# Fitting a helical minibinder to an Aspergillus protein

The surface this binder covers is a broad stretch of neighbouring helices, where leucines, valines and methionines lie among polar and charged side chains. It belongs to a fungal N-terminal domain-containing protein from Aspergillus, and the sequence here may be just one of its domains. The binder has 89 residues and meets it with two helices joined by a loop.

Target sequence: MSGIEIVGVVAAALQIAELGSRVSVKLCTLCHRTRHADTILSGLSKEVALTCNVMRQLGASLKEDKDAHLYSAEACSTAETVLDECQKVFDEINKIIDVSTRSTFRRVALVLAEARRDSSLTVLRSNLEKMKSTMLLMLNVIIYAGQLRK

Starting binder: DDKEKLEKIKEILEKIEEEFQEQKKGRKKVNEEFKELIEKLEKSGDDDEDAIEILEEIRRVYNRAFKIYELLIKLAYILVEKIEEKIKK

Computed backbone of the complex, before any changes:
């Protein structure tokens, strides 16, 4: 794996983490302005923030892998695919923000909150919590991999 | 020691993958839940096209998150395999 390929992936990972941080803030702000703290929407904001943290740690780990000890061509290719998918997620969330008037977003938040009270979205909420815990464990794996490099 | 830490990480990854497969099984149910919400909105006479589009985008984000998650698990396994090679050296 050439140093040029790693530098490119490092730059992309940091750029995506910065973009995701801005998207998370925008989504959180929109949720706050509608005065409806729906757990589904706030859960998505938290997932974006956690994904940004994973991407930031991925970038740091890649930057420290100067001799390509951990990041093979397969690992870098997989990381690039992750970054492409993250870009698409952030584009989708920006579309949500762009389509939203305050009243429309408030209606969606009320619909989701009512569904929560009716136990309609139990599987979704459970999945979001499990995704959160799994992402935190994944961060530990990435950090540990960086610590074993000598 | 490094061998003990590696085995613990491998156990965590196995649990992560098992949990992912359970979440993957729930995807159909979540998509059905969104479909039902959209139908309720349409039947209430509040078929705001923008609200429906927002709900569909939330569903799409949720589904794409599974692809990201699957790729991150793959990346973790690739990294663990490389660490294991390094320790055995």
């Amino acid at each position: 794996m050439s140093g040029i390929e790693i530098v490119g992936v490092v730059a992309a990972a940091l750029q995506i983490a910065e973009l995701g941080s801005r998207v998370s803030v925008k989504l959180c702000t929109l949720c706050h302005r509608t005065r409806h703290a729906d757990t589904i929407l706030s859960g998505l904001s938290k997932e974006v923030a956690l994904t940004c943290n994973v991407m930031r740690q991925l970038g740091a780990s890649l930057k420290e892998d100067k001799d390509a000890h951990l990041y093979s061509a397969e690992a870098c290719s997989t990381a690039e695919t992750v970054l492409d998918e993250c870009q698409k997620v952030f584009d989708e969330i920006n579309k949500i923000i762009d389509v939203s008037t305050r009243s429309t977003f408030r209606r969606v938040a009320l619909v989701l909150a009512e569904a929560r009270r009716d136990s309609s979205l139990t599987v979704l909420r459970s999945n979001l919590e499990k995704m959160k815990s799994t992402m935190l464990l994944m961060l530990n794996v990435i950090i540990y991999a960086g610590q074993l490099r000598k | 020691d490094d061998k003990e830490k590696l085995e613990k990480i491998k156990e965590i990854l196995e649990k992560i993958e098992e949990e992912f497969q359970e979440q993957k099984k729930g995807r159909k149910k979540v998509n059905e839940e969104f479909k039902e919400l959209i139908e309720k909105l349409e039947k209430s006479g509040d078929d705001d096209e923008d609200a429906i589009e927002i709900l569909e985008e939330i569903r799409r984000v949720y589904n794409r998150a599974f692809k990201i998650y699957e790729l991150l698990i793959k990346l973790a396994y690739i990294l663990v395999e490389k660490i294991e090679e390094k320790i055995k050296k």

Every structure and every verdict on binding here comes from a prediction, with nothing measured. Each trial alters the current lead, the best binder so far, and "position" always refers to the binder.

## 1. Positions 23, 37, 55 and 62

What follows from Q to T at position 23, L to Y at position 37, L to V at position 55 and Y to K at position 62? Binder Q23 and Y62 hydrogen-bond to target N127, while the leucines cover target V108, V111 and L112.

The ranking hardly moves, so the starting design stays. Binder Y37 reaches target E114, A115 and D118, but V55 nearly loses touch and the bonds to target N127 disappear. Gains may offset losses.

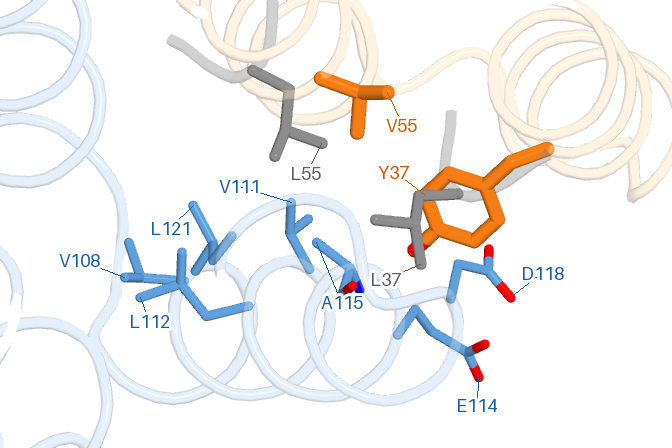
L to Y at position 37 and L to V at position 55, old side chains gray and new ones orange, with target V108, V111 and A115 in blue. Dashes in these pictures mark polar contacts in a single prediction; some don't hold up in repeat predictions, and the text doesn't count them.

## 2. Positions 46, 62, 66 and 72

Binder D46, in the loop, meets target R107. On the second helix, Y62 touches target L124 and N127, F66 target M131, and L72 target V54, V82 and M135. How do D to A at position 46, Y to L at position 62, F to N at position 66 and L to F at position 72 fare?

They come out about level and are dropped. Positions 46 and 66 lose steady contact, while the larger ring at 72 adds target M138, perhaps compensating.

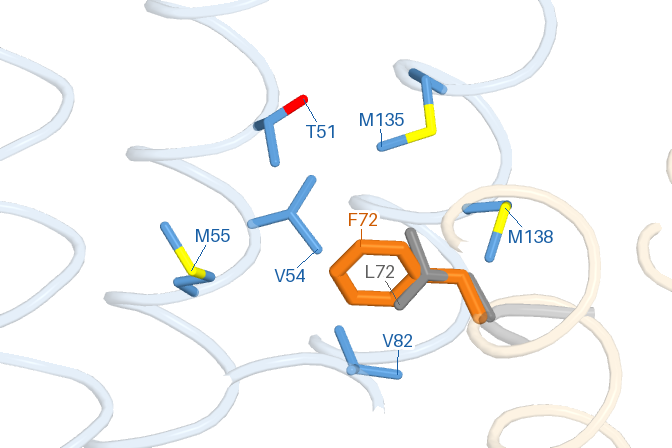
L to F at position 72, among target V54, V82, M135 and M138.

## 3. Position 75

Binder L75, on the second helix, rests against target L58 and A75. What does L to N at position 75 do?

The design ranks worse, and leucine stays. Asparagine hydrogen-bonds to the backbone of target A75 but leaves L58. Burying an amide costs it contact with water, which this bond probably cannot repay.

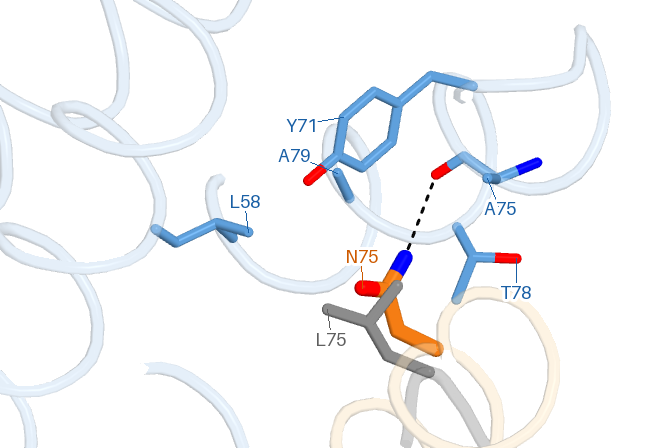
L to N at position 75, near target L58, A75 and T78.

## 4. Position 16

On the first helix, binder I16 lies against target T134, L137 and M138. What would you expect from I to K at position 16?

This design ranks better and becomes the current lead. Lysine still touches target L137 and adds a hydrogen bond to S133. Its hydrocarbon stem and charged tip plausibly suit a border between nonpolar and polar surface.

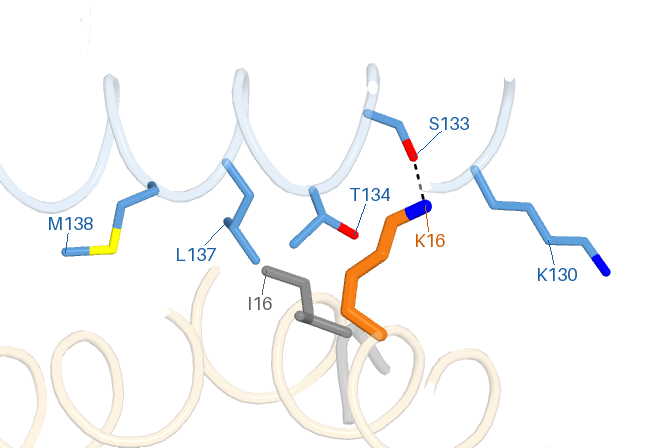
I to K at position 16, beside target S133, T134 and L137.

## 5. Position 57

Binder E57, on the second helix, touches target I96 and sits near the like charge of target E92. How does E to A at position 57 compare?

The predicted effect is neutral, so glutamate remains. Alanine keeps the contact with target I96 and removes the charge pairing, suggesting that the repulsion costs little.

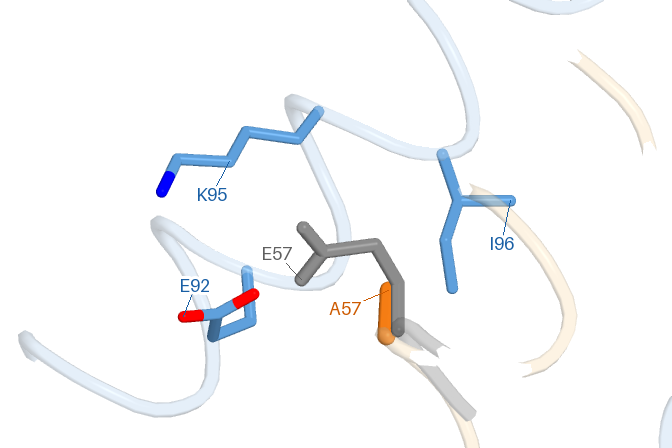
E to A at position 57, with target E92, K95 and I96.

## 6. Position 79

Late in the second helix, binder L79 contacts target Y71 and V141. Where does L to V at position 79 land?

It ranks lower and is discarded. Valine touches the same residues, so its partners do not explain the drop. Shorter and branched near the backbone, it may fill the space less well or favor a helix less.

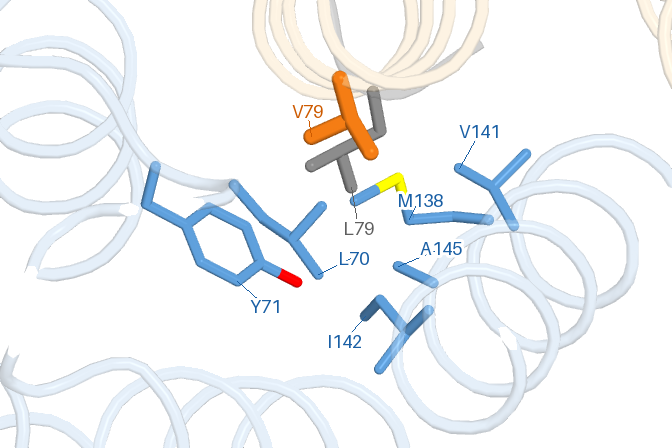
L to V at position 79, near target Y71, M138 and V141.

## 7. Position 66

What comes of F to Y at position 66, which adds a hydroxyl to a second-helix ring lying on target M131?

The design ranks about the same, and phenylalanine stays. Tyrosine holds that contact and hydrogen-bonds to target N127, possibly just replacing a bond to water.

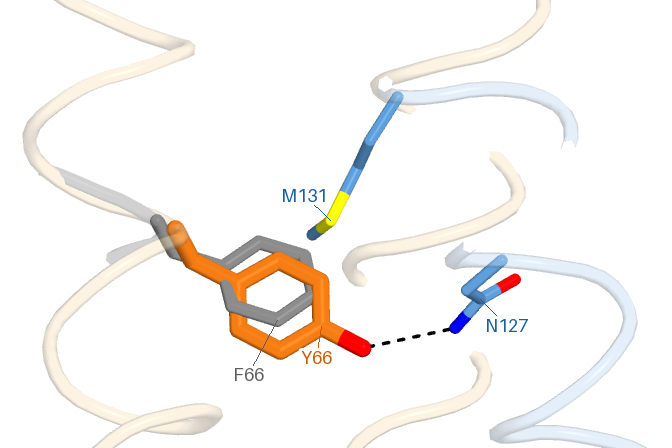
F to Y at position 66, beside target N127 and M131.

## 8. Positions 23, 58, 62 and 83

Take Q to A at position 23, I to L at position 58, Y to L at position 62 and I to L at position 83. Binder Q23 and Y62 bond to target N127, binder I58 meets target L41, and binder I83 meets target Y144, A145 and L148. What is the net result?

It is roughly a tie, leaving the current lead in place. The side-chain bonds to target N127 go, but each leucine finds nonpolar partners, which may be enough.

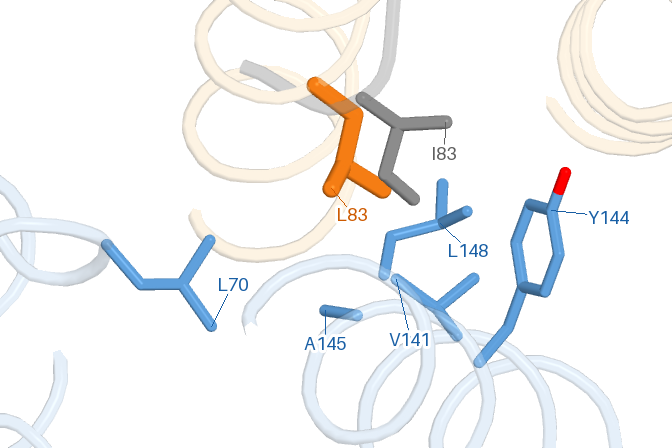
I to L at position 83, among target L70, Y144, A145 and L148.

## 9. Positions 2, 69, 72 and 83

Binder D2 and I83 both reach target Y144, while binder Y69 and L72 share target M135 and nearby methionines. What happens with D to G at position 2, Y to D at position 69, L to Q at position 72 and I to G at position 83?

The design comes out far behind in the prediction and is set aside. The binder shifts, positions 2, 69 and 83 only graze the target, and the glutamine bonds to target M131 and T134. Lost nonpolar packing is a likely cause, though no single change can be blamed.

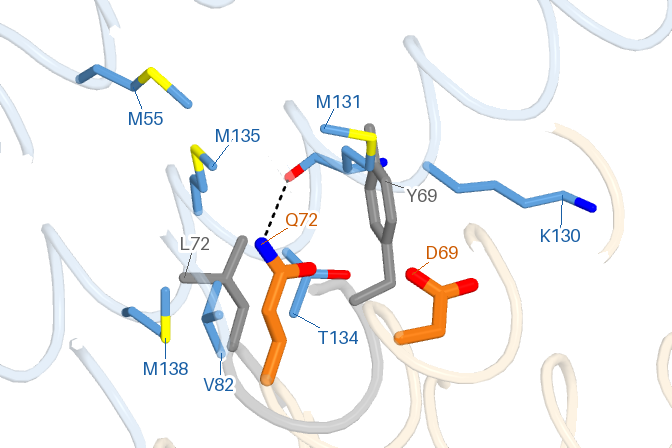
L to Q at position 72 and Y to D at position 69, with target M131, T134 and M135.

## 10. Positions 33, 62, 69 and 86

How about E to K at position 33, Y to V at position 62, Y to N at position 69 and K to M at position 86? The original residues' partners include target L121, N127, M131 and R149, respectively.

The ranking holds steady, and none is kept. Binder K33 forms a salt bridge with target D118, and binder N69 still touches target M131 while bonding to T134. These contacts may balance what the tyrosines supplied.

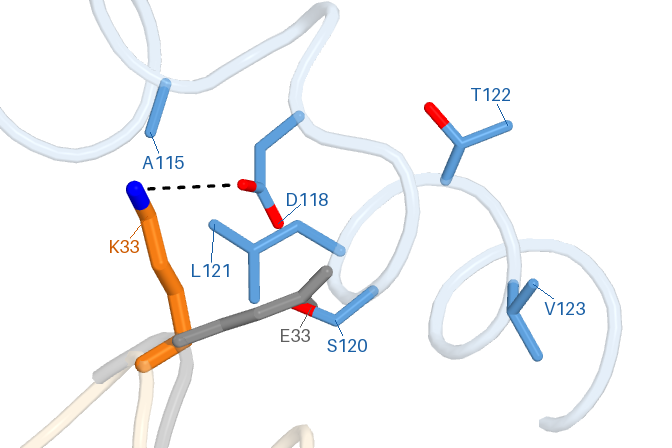
E to K at position 33, near target D118 and L121.

## 11. Position 6

Early in the first helix, binder L6 brushes target Y144. What does L to V at position 6 bring?

The ranking is essentially unchanged, so leucine remains. Valine's contact is just as faint, so probably little is at stake.

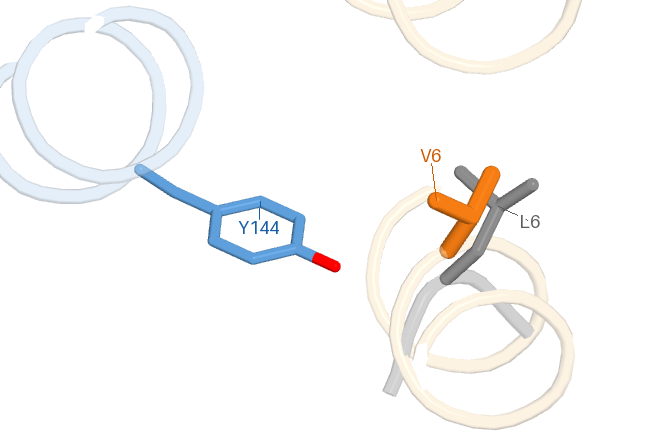
L to V at position 6, beside target Y144.

## 12. Position 86

Near the binder's end, K86 lies against target R149. How does reversing its charge, K to E at position 86, play out?

It finishes about even and is not adopted. Glutamate forms no salt bridge with target R149 and only skims target H69, which may explain the indifference.

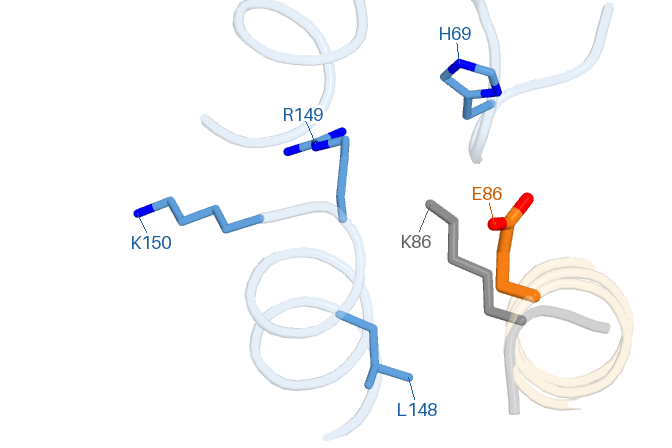
K to E at position 86, with target H69 and R149.

## 13. Positions 13, 50, 61 and 79

Consider L to A at position 13, D to S at position 50, V to L at position 61 and L to A at position 79. In that order, the old residues touch target L137, T104 (faintly), E92 with I93, and Y71 with V141. Where does the combination stand?

It ranks far lower, and the current lead stays. Binder L61 adds target V89, but both alanines almost lose contact. Shortening position 79 is a suspect, given trial 6, although its share cannot be separated.

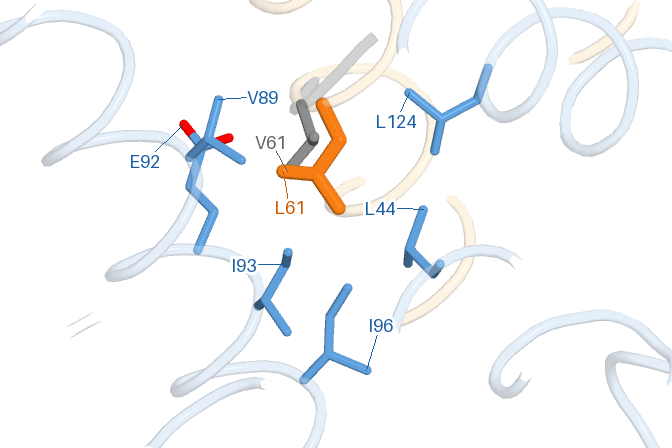
V to L at position 61, among target V89, E92 and I93.

## 14. Positions 2, 23, 61 and 76

Binder D2 and Q23 hydrogen-bond to target Y144 and N127 respectively, V61 touches target E92 and I93, and A76 grazes target M138 and V141. What results from D to R at position 2, Q to A at position 23, V to A at position 61 and A to N at position 76?

The design comes out ahead in the prediction, and all four changes enter the current lead. Binder N76 bonds to the backbone of target T134 and contacts L137 and M138. Binder R2 adds target L148, the backbone of binder A61 bonds to target E92, and position 23 largely lets go. Filling space at 76 may help, but the credit belongs to the set.

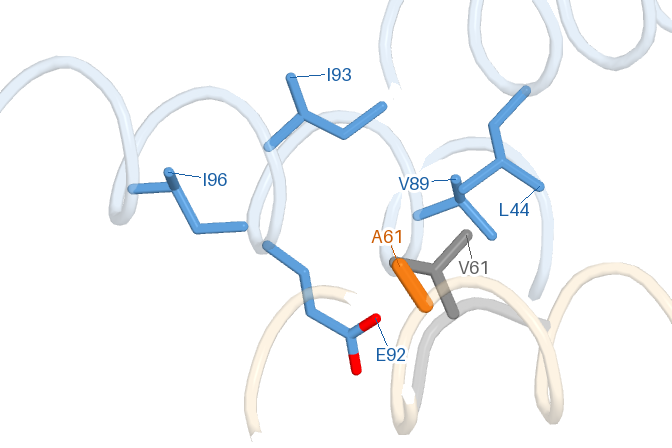
V to A at position 61, near target V89, E92 and I93.

## 15. Position 65

Midway along the second helix, binder A65 scarcely reaches target L44, V89 and M131. What is the effect of A to L at position 65?

The predicted effect is negative, so alanine stays. Leucine settles against target V89 and M131, but binder I68 and L72 lose that methionine. The added bulk seems to displace existing packing.

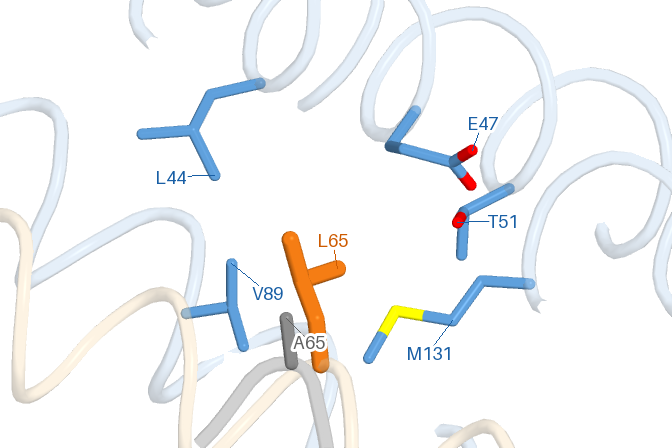
A to L at position 65, with target L44, V89 and M131.

## 16. Position 69

Binder Y69, a turn further along, now leans on target K130 and M131. How does Y to Q at position 69 fare?

It ranks worse, and tyrosine is retained. Glutamine bonds to target T134, while binder N76 loses its own bond there and binder I68 and L72 leave target M131. Asparagine was tolerated in trial 10, among other changes and before N76 arrived, so the cost may lie in disturbing these neighbours.

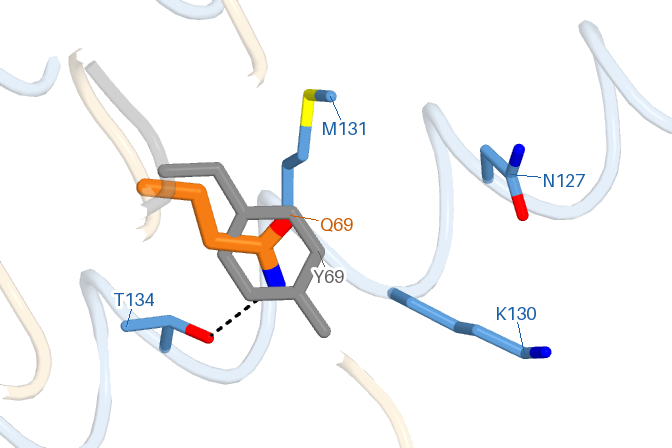
Y to Q at position 69, beside target K130, M131 and T134.

## 17. Position 79

In the current lead, binder L79 sits against target L58, L70 and M138. What about L to F at position 79?

The design ranks lower, so leucine stays. The ring keeps those partners and adds target A75 and V141, so contacts alone do not explain the result. Its rigid, flat shape may fit less comfortably.

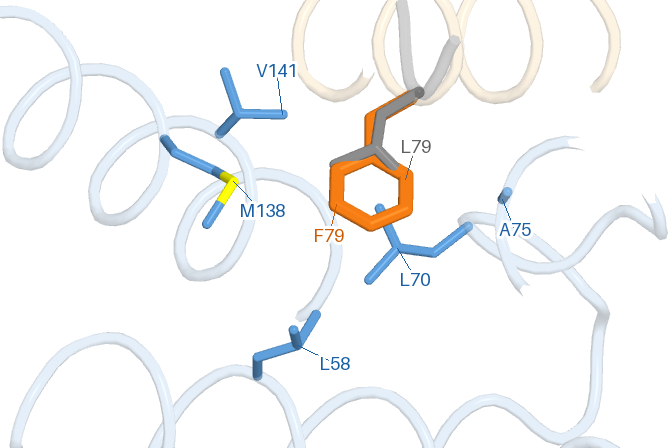
L to F at position 79, among target L58, L70, M138 and V141.

## What this target wants

The best design comes from trial 14 and ranks far better than the start, with a confidently predicted interface. It carries R2, K16, A23, A61 and N76.

Final binder: DRKEKLEKIKEILEKKEEEFQEAKKGRKKVNEEFKELIEKLEKSGDDDEDAIEILEEIRRAYNRAFKIYELLIKLNYILVEKIEEKIKK

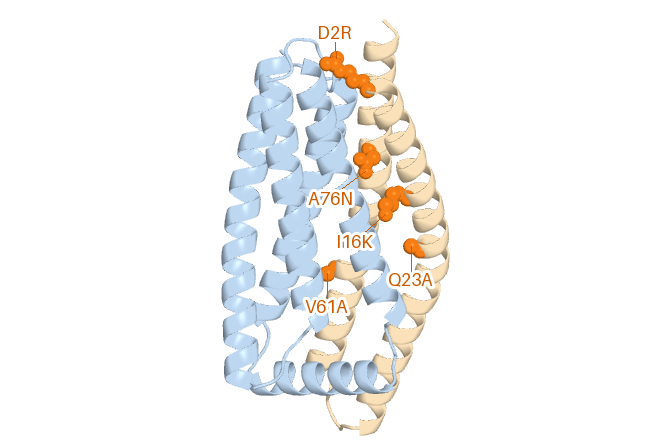
The final complex, target pale blue and binder pale orange, with side chains that differ from the start as orange spheres.

The predictions favor a nonpolar face on the binder's second helix, where I68, L72, L75, L79 and I83 cover target methionines and leucines. Single changes support leucine at 75 and 79, alanine at 65 and tyrosine at 69. Combined changes suggest that 72 and 83 accept other large nonpolar side chains.

Polar groups are favored beside target S133 and T134: lysine at position 16 helps by itself, and asparagine at 76 belongs to a successful set. Positions 6, 23, 57, 62, 66 and 86 appear tolerant of the changes tried.

The predictions argue against asparagine at 75, leucine's bulk at 65, glutamine at 69, a smaller or larger residue at 79, and removing several nonpolar contacts from the later half of the second helix together. Extra contacts alone do not promise tighter predicted binding, so check what each new side chain costs its neighbours.